A nanobody against orotidine 5'-phosphate decarboxylase, substitution by substitution

A glutamine near the end of a helix marks this site on a bacterial orotidine 5'-phosphate decarboxylase, an enzyme of pyrimidine synthesis. An arginine lies about a turn before it, and a phenylalanine and a glycine follow it into a loop.

The target sequence is: MKPLLFVALDDLANKEGKTLKVAEQLSGVEGNFGFKINLDYLLNPEKGSKALLRPIQQFGRLVFSDLKMWNGTRTMASVIENLVALGVDYLNVYALADELLPKAIQNTEGTKTKVLGLTVLTHYNEAYCQKHFRRSLPETVRHFAEVAVKAGCHGIILPGTALEAVADLDTIKVVPGVRPTWHKDTRHEEEVEPRVAAEKGANVLVCGSPIMKSENPAEALRRILAEIQ

The starting nanobody is: QVQLVEYGGGSVQAGGYLRLSCVASGSTSPFRFMGWYRQAPGKERELVASIGSSGISFYADSVKGRFTISRDNAKNTVYLQMNSLKPEDTAVYYCAARGGRFDTEMYWGQGTQVTVSS

The predicted pose of the binder on its target:
């Protein structure tokens, strides 16, 4: 299966027209991609989530609602039910929620919506995992990947540097924060090139600033899509 | 294998009308999304109108009130009625569709030229 790319439309919620304009500019590009939106887009003091999502959905592209939920079962179930009703294609929870997930995820049965279990955020590294989980990064990722799969998540979210630790798991593998070589950013050491992530078994990639900060976002998107095909 | 074929393009004078159709083949179920994009020389392909399987439609601001999208699920066909055409509507018009709930990629037709002369 061809890798799916989500373009992260982060940090635009209070500038509503900019998010939609970029989505419009990118929507006609050929390739296997969709749009990721976050809390800052969905939390709008003047508009509800339906009014914010429908204009993004008009383009026919997949939508990933990146809420990173860790909450009680009833709350997660309620939010998931709402996201399913809103027609999102992907949503995520922390695998750390563990035994609270199975009942909450049941709301996606029979629907198109996929639940992704977050293992370790790409902003974190070996030192973080040792400090907070008393485990190496690959061990921490593997542990939470197994928790997510057992809980009924349709996929897992992990740093690209840990793909080998989960290579034998039969689940959707989502790698955020990919950085092409032509867009250097030294702030995140656990990031990989899109091509490398795809070669190591990522089914889904998420890319933000290399596209959003480009002088020509559509061309940047085309370059990344060509790299992973 | 999904194939989309556009019909109905051509040349008209400003103020005229055209009706585009797009026939989809290679799918046994209705597409969740069908739409029309257009591309003028030197510009990115842009959404003109879209319609979901339930019949809910969207329109670009530049065509609201002038264009109407509709679909016939039994024929896997989407239509674009274009009224009050303007020279700025000149473009190649592409049909777009996305299939069932497990299909993540958009399918495109080869495009049909629409030319509006002043």
């Amino acid at each position: 299966m061809k890798p799916l790319l989500f373009v992260a439309l982060d940090d635009l919620a209070n500038k509503e027209g900019k998010t939609l304009k970029v989505a419009e500019q990118l929507s006609g590009v050929e390739g296997n991609f969709g749009f990721k939106i976050n809390l800052d887009y969905l939390l709008n003091p003047e508009k509800g989530s339906k009014a914010l999502l429908r204009p993004i959905q008009q383009f026919g592209r997949l939508v990933f609602s990146d809420l990173k939920m860790w909450n009680g079962t009833r709350t997660m179930a309620s939010v998931i039910e709402n996201l399913v009703a809103l027609g999102v294609d992907y949503l995520n929870v922390y695998a750390l929620a563990d035994e609270l997930l199975p009942k909450a995820i049941q709301n996606t049965e029979g629907t198109k919506t996929k639940v992704l279990g977050l293992t370790v955020l790409t902003h974190y590294n070996e030192a973080y995992c040792q400090k907070h989980f008393r485990r190496s990064l690959p061990e921490t990722v593997r542990h939470f990947a197994e928790v997510a799969v057992k809980a009924g998540c349709h996929g897992i979210i992990l740093p690209g540097t840990a793909l080998e630790a989960v290579a034998d798991l039969d689940t959707i593998k989502v790698v955020p924060g990919v950085r092409p070589t032509w867009h250097k950013d030294t702030r995140h050491e656990e990031e990989v090139e899109p091509r490398v992530a795809a070669e190591k078994g990522a089914n889904v990639l998420v890319c933000g600033s290399p596209i959003m900060k480009s002088e020509n976002p559509a061309e940047a998107l085309r370059r990344i899509l060509a790299e992973i095909q | 294998q999904v194939q989309l074929v556009e019909y109905g393009g051509g040349s008209v004078q400003a103020g005229g009308y055209l009706r585009l159709s797009c026939v989809a083949s290679g799918s046994t179920s209705p597409f969740r999304f069908m739409g029309w994009y257009r591309q003028a020389p030197g510009k990115e392909r842009e959404l003109v109108a879209s319609i979901g399987s339930s019949g809910i439609s969207f329109y670009a601001d530049s065509v609201k009130g002038r264009f109407t999208i509709s679909r016939d699920n039994a024929k896997n066909t989407v239509y674009l009625q274009m009224n009050s055409l303007k020279p700025e509507d000149t473009a190649v018009y592409y049909c777009a569709a996305r299939g069932g709930r497990f299909d993540t990629e958009m399918y495109w037709g080869q495009g049909t030229q629409v030319t509006v002369s002043s």

All structures and outcomes here are model predictions, with no experiment behind them. Numbering runs sequentially along each chain, not by an antibody scheme. Each design is compared with the baseline, the best design so far, which at first is the starting nanobody.

If we introduce Phe33Tyr in the binder's CDR1, does predicted binding go down? Yes, it drops sharply. Phe33 rests against the target's Phe59 and Gly60. Tyrosine adds only a hydroxyl, yet the model cannot place this variant reliably, so the contacts offer no explanation.

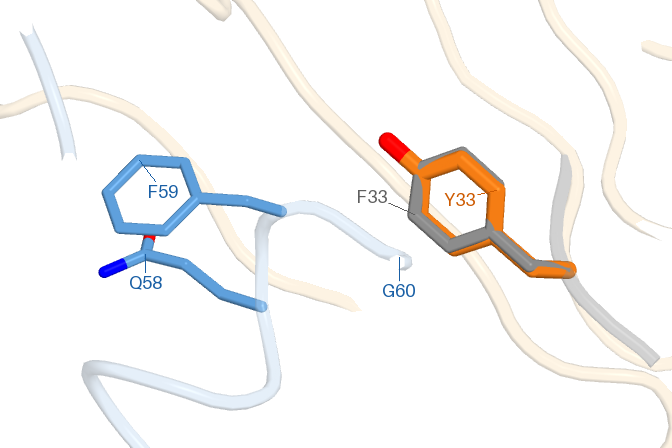
Phe33Tyr overlaid on the baseline pose near Gln58, Phe59 and Gly60, with the old side chain gray, the new one orange and target residues blue. The close-ups each come from a single predicted structure, whose polar contacts are dashed; only those that persist from model to model count as bonds in the text.

Consider Phe33His, Ser50Tyr and Arg98Tyr together. Do they raise, lower or preserve predicted binding? They lower it greatly, and the pose becomes uncertain. Besides changing the ring at 33, they replace Ser50 in CDR2 and Arg98 in CDR3, which hydrogen-bond to the target backbone at Gln58 and Gly60, respectively. Any of these changes could be responsible.

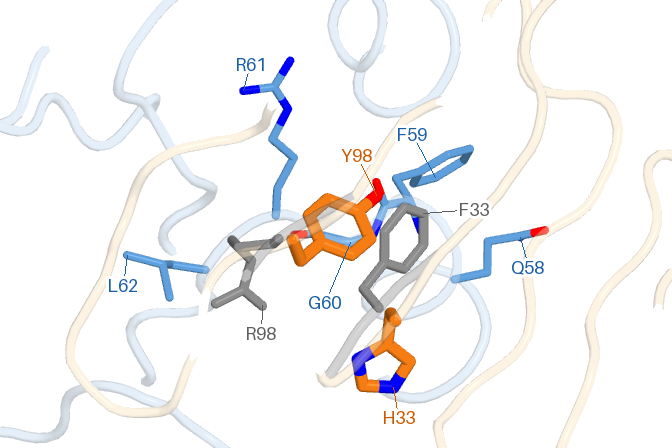
Arg98Tyr and Phe33His overlaid on the baseline pose, beside target residues Gln58 through Leu62.

Can Phe33Tyr, combined with Gly52Leu and Ile56Asp in CDR2, improve predicted affinity? Yes, it improves, and this design becomes the baseline. Tyr33 keeps the old ring's contacts, also packs against the target's Gln58 and hydrogen-bonds to its backbone. Ile56 had no lasting contact, whereas Asp56 forms a salt bridge with the target's Arg54. Leu52, like the glycine, finds no steady partner.

Elsewhere, the binder's Ser57 backbone gains a hydrogen bond to Arg54 and its Arg45 gains one to the target's Gly28 backbone, while its Glu105 loses a salt bridge with the target's Lys2. Since Tyr33 fared badly alone, its value seems to depend on its companions.

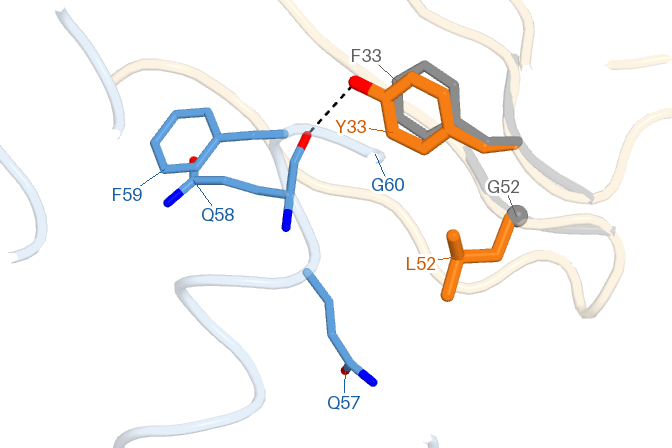
Phe33Tyr and Gly52Leu, with target residues Gln57 through Gly60.

Does Phe102Leu in CDR3 impair predicted binding? No, it stays about level, and the baseline stands. Neither side chain touches the target consistently, which probably explains the tolerance. The binder's neighboring Arg101 stops packing against the target's Lys112, at no evident cost.

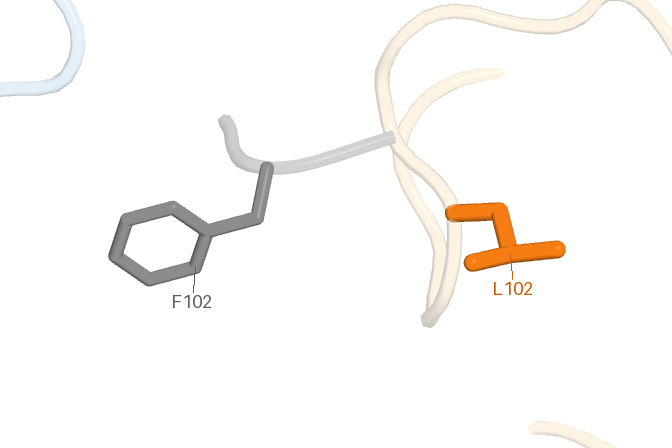
Phe102Leu, with the old binder overlaid on the new pose and no target residue near enough to draw.

So if we make Tyr33Asn, Phe58Asn and Met106Phe, does predicted binding fall? Yes, steeply, with no dependable pose. The asparagines remove two aromatic rings, including the binder's Phe58, which lies against the target's Arg54 and Gln58. In CDR3, a rigid ring replaces the flexible methionine touching the target's Gly60 and Arg61. Lost aromatic surface is a plausible cause, though not an isolated one.

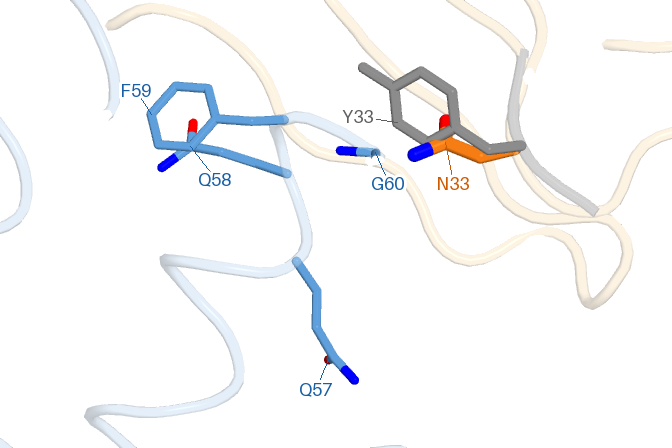
Tyr33Asn overlaid on the baseline pose, near target residues Gln57 through Gly60.

Take Arg98Tyr by itself. Is predicted binding raised, lowered or preserved? It is lowered a great deal, and the model settles on no clear arrangement. Arginine can lay its long chain against the target's Leu62 while donating a hydrogen bond to the Gly60 backbone. A stiff tyrosine probably cannot do both.

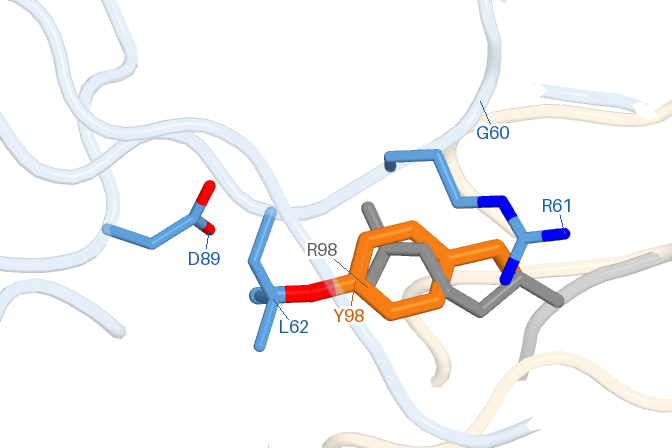
Arg98Tyr, with the target's Gly60, Arg61, Leu62 and Asp89.

Would Arg32Asp, Arg98Asp and Met106His improve predicted affinity? No, it drops heavily, leaving the pose in doubt. The binder's Arg32 in CDR1 sits against the target's like-charged Lys112, so an acid there looks reasonable. But aspartate at 98 lacks arginine's reach and hydrogen-bond donors, and histidine makes 106 more polar. Any benefit at 32 could be hidden.

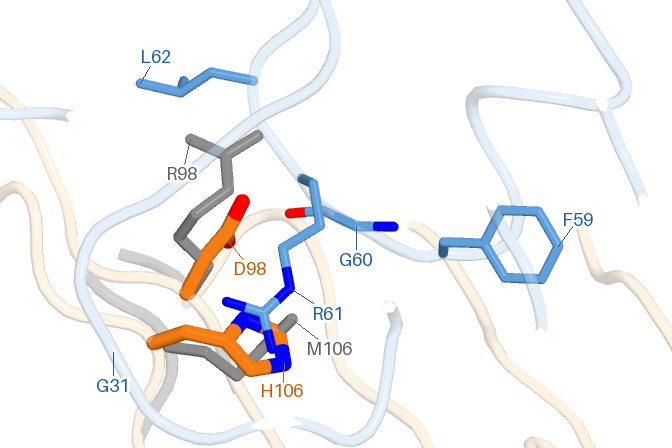
Met106His and Arg98Asp overlaid on the baseline pose, near the target's Gly31 and Phe59 through Leu62.

Does Phe58Tyr in CDR2 harm predicted binding? No, it is left roughly intact, and the baseline is unchanged. The ring stays against the target's Gln58 but trades Arg54 for Glu24, gaining both packing and a hydrogen bond there. The binder's Ser50 and Leu52 gain contacts with Gln58, while its Ser57 loses the bond to Arg54. The exchanges appear to balance.

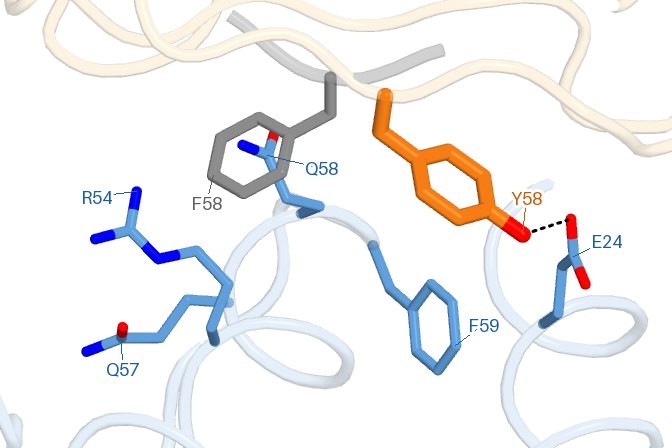
Phe58Tyr, with the target's Glu24, Arg54, Gln57, Gln58 and Phe59.

If we introduce Phe58Ile instead, does predicted binding go down? Yes, by a wide margin. Isoleucine still touches the target's Gln58, but its Arg54 packing and the bond from the binder's Ser57 to Arg54 are gone. Tyrosine gave those up too, yet reached Glu24. A broad aromatic ring seems to span this surface better than a short, branched chain.

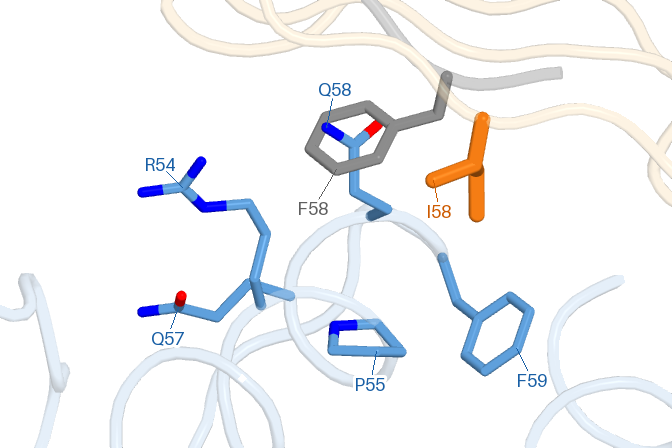
Phe58Ile, with the target's Arg54, Pro55, Gln57, Gln58 and Phe59.

Consider Tyr33Pro, Phe58Ala and Arg98Tyr. Which way does predicted binding move? Far down, with no trustworthy pose. Both rings that met the target's Gln58 disappear, and proline constrains the CDR1 backbone. Arg98Tyr was already damaging alone, so we learn little about the other two.

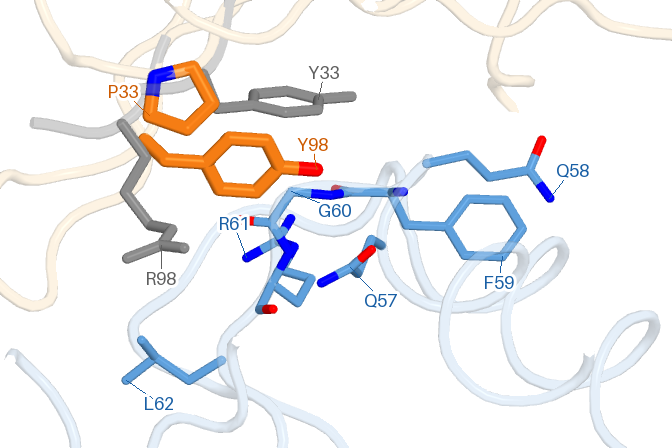
Arg98Tyr and Tyr33Pro overlaid on the baseline pose, along target residues Gln57 through Leu62.

Might Asp56Trp improve predicted affinity? No, it falls sharply. Tryptophan packs against the target's Arg54, but the salt bridge is lost, as is the hydrogen bond from the binder's Ser57. This suggests that Arg54 is better served here by an opposite charge than by a large ring.

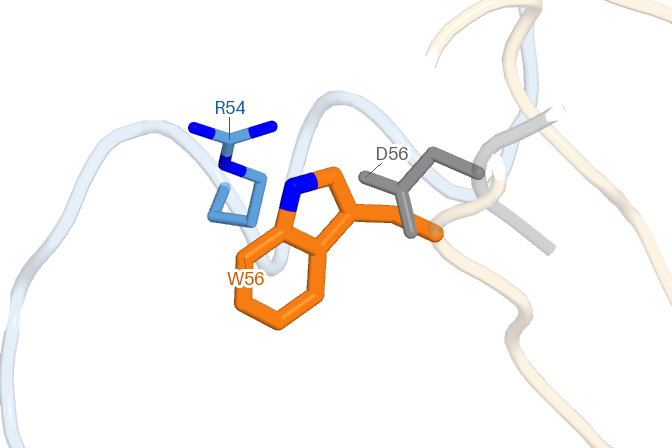
Asp56Trp beside the target's Arg54.

Do Asp56Glu, Ser57Arg and Phe58Lys impair predicted binding? Yes, severely, and the model cannot position the binder with confidence. Glutamate keeps the negative charge, but two positive side chains arrive in the stretch facing the target's Arg54, and the ring at 58 goes. Repulsion and lost packing may both contribute.

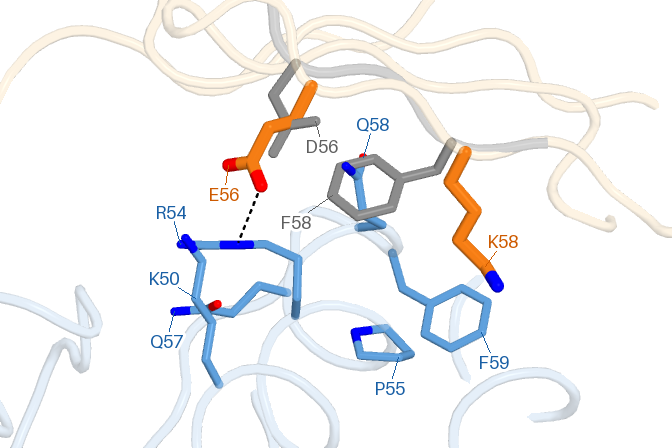
Phe58Lys and Asp56Glu, with the target's Lys50, Arg54, Pro55 and Gln57 through Phe59.

So with Ser50Tyr alone, does predicted binding decline? Yes, it drops a long way, and no convincing pose emerges. The small serine hydrogen-bonds to the target's Gln58 backbone. Tyrosine also has a hydroxyl, but carries it much farther out, on a ring that probably crowds the interface.

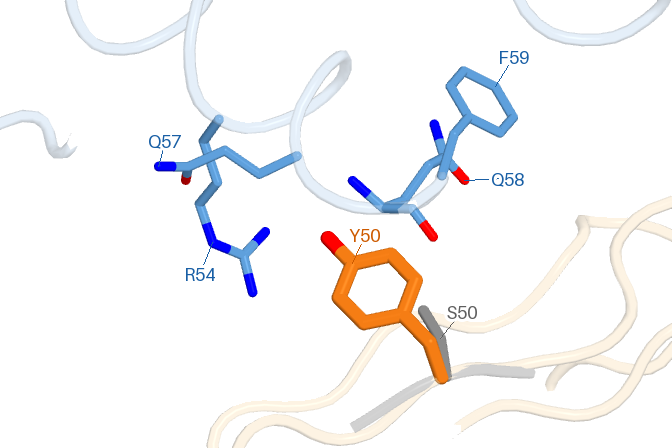
Ser50Tyr overlaid on the baseline pose, near the target's Arg54 and Gln57 through Phe59.

Take Arg32Asn, Asp56Ser and Arg98Phe. Do they raise, lower or preserve predicted binding? They lower it drastically, with an unresolved pose. Asparagine removes the like charge near the target's Lys112, but serine cannot form the Arg54 salt bridge, and phenylalanine's side chain cannot hydrogen-bond to Gly60. Both losses echo earlier single substitutions.

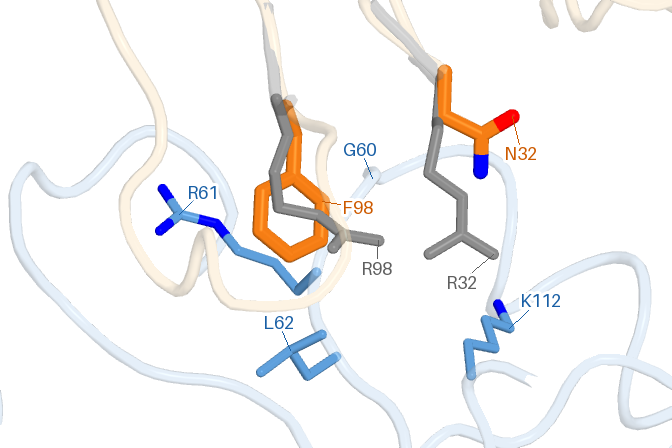
Arg98Phe and Arg32Asn overlaid on the baseline pose, near the target's Gly60, Arg61, Leu62 and Lys112.

Could Tyr33Arg, Asp56Glu and Ser57Ala improve predicted affinity? No, it is much weaker, and the placement is uncertain. Arginine replaces the ring lying across the target's Gln58 to Gly60, while glutamate lengthens the acid facing Arg54. The binder's Ser57 bonds through its backbone, which alanine retains. The separate effects cannot be untangled.

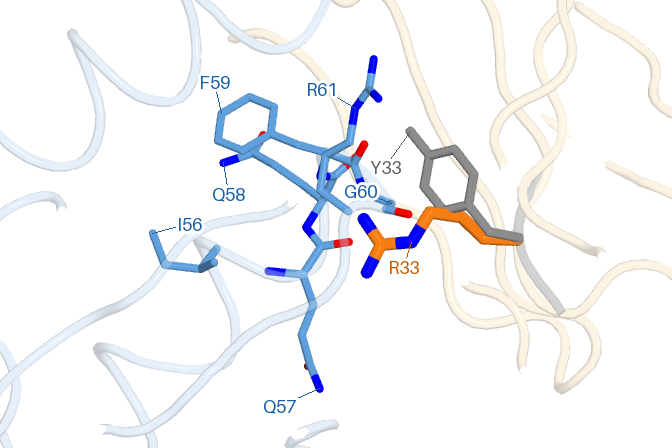
Tyr33Arg overlaid on the baseline pose, beside target residues Ile56 through Arg61.

Does Met106Leu impair predicted binding? No, it improves it, and this design becomes the baseline. Leucine gives up methionine's contact with the target's Gly60 but stays against Arg61, and the binder's adjacent Glu105 regains its salt bridge with the target's Lys2. The more compact side chain may let CDR3 settle more favorably.

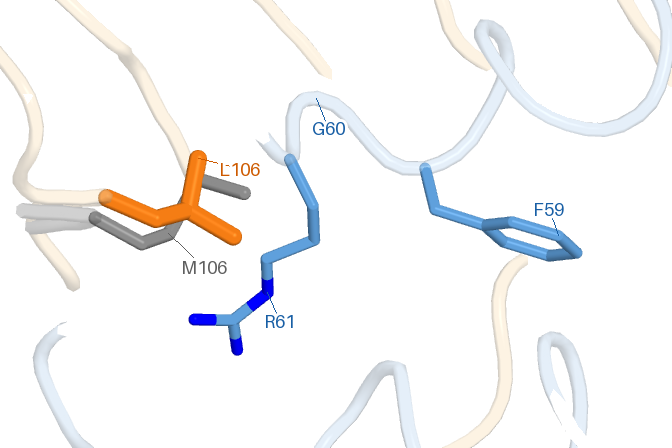
Met106Leu, with the target's Phe59, Gly60 and Arg61.

That design is the best overall, carrying Phe33Tyr, Gly52Leu, Ile56Asp and Met106Leu. It has a confidently modelled interface and is predicted to bind far better than the starting nanobody.

Its sequence is: QVQLVEYGGGSVQAGGYLRLSCVASGSTSPFRYMGWYRQAPGKERELVASILSSGDSFYADSVKGRFTISRDNAKNTVYLQMNSLKPEDTAVYYCAARGGRFDTELYWGQGTQVTVSS

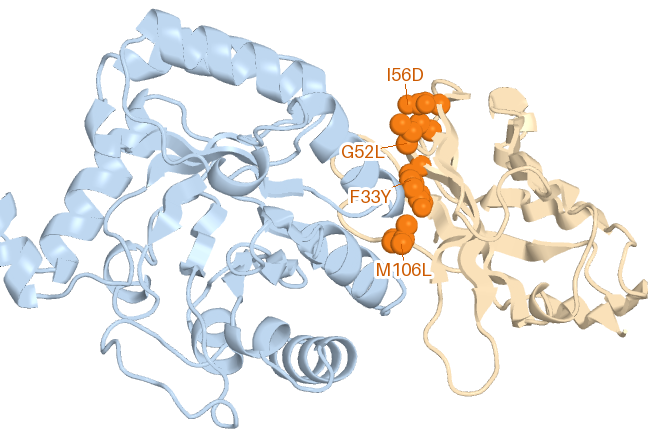
The final complex, with the target pale blue, the binder pale orange and side chains that differ from the start as orange spheres.

The predictions favor a binder that grips the target's Gln58 to Gly60 backbone, using a small serine at 50, a long arginine at 98 and tyrosine at 33, the last only alongside Leu52 and Asp56. They favor aspartate at 56 opposite the target's Arg54, an aromatic ring at 58, and leucine at 106 against the target's Arg61.

Around this core, the binder's framework residues Tyr37, Leu47 and Trp108 supply packing, while its Glu44, Arg45 and Glu105 pair with the target's Arg222, Glu30 and Lys2, though none of these was varied. The predictions argue against bulk at 50, replacing Arg98, trading away the charge at 56 or dropping the ring at 58, and, less certainly, against positive charges facing Arg54.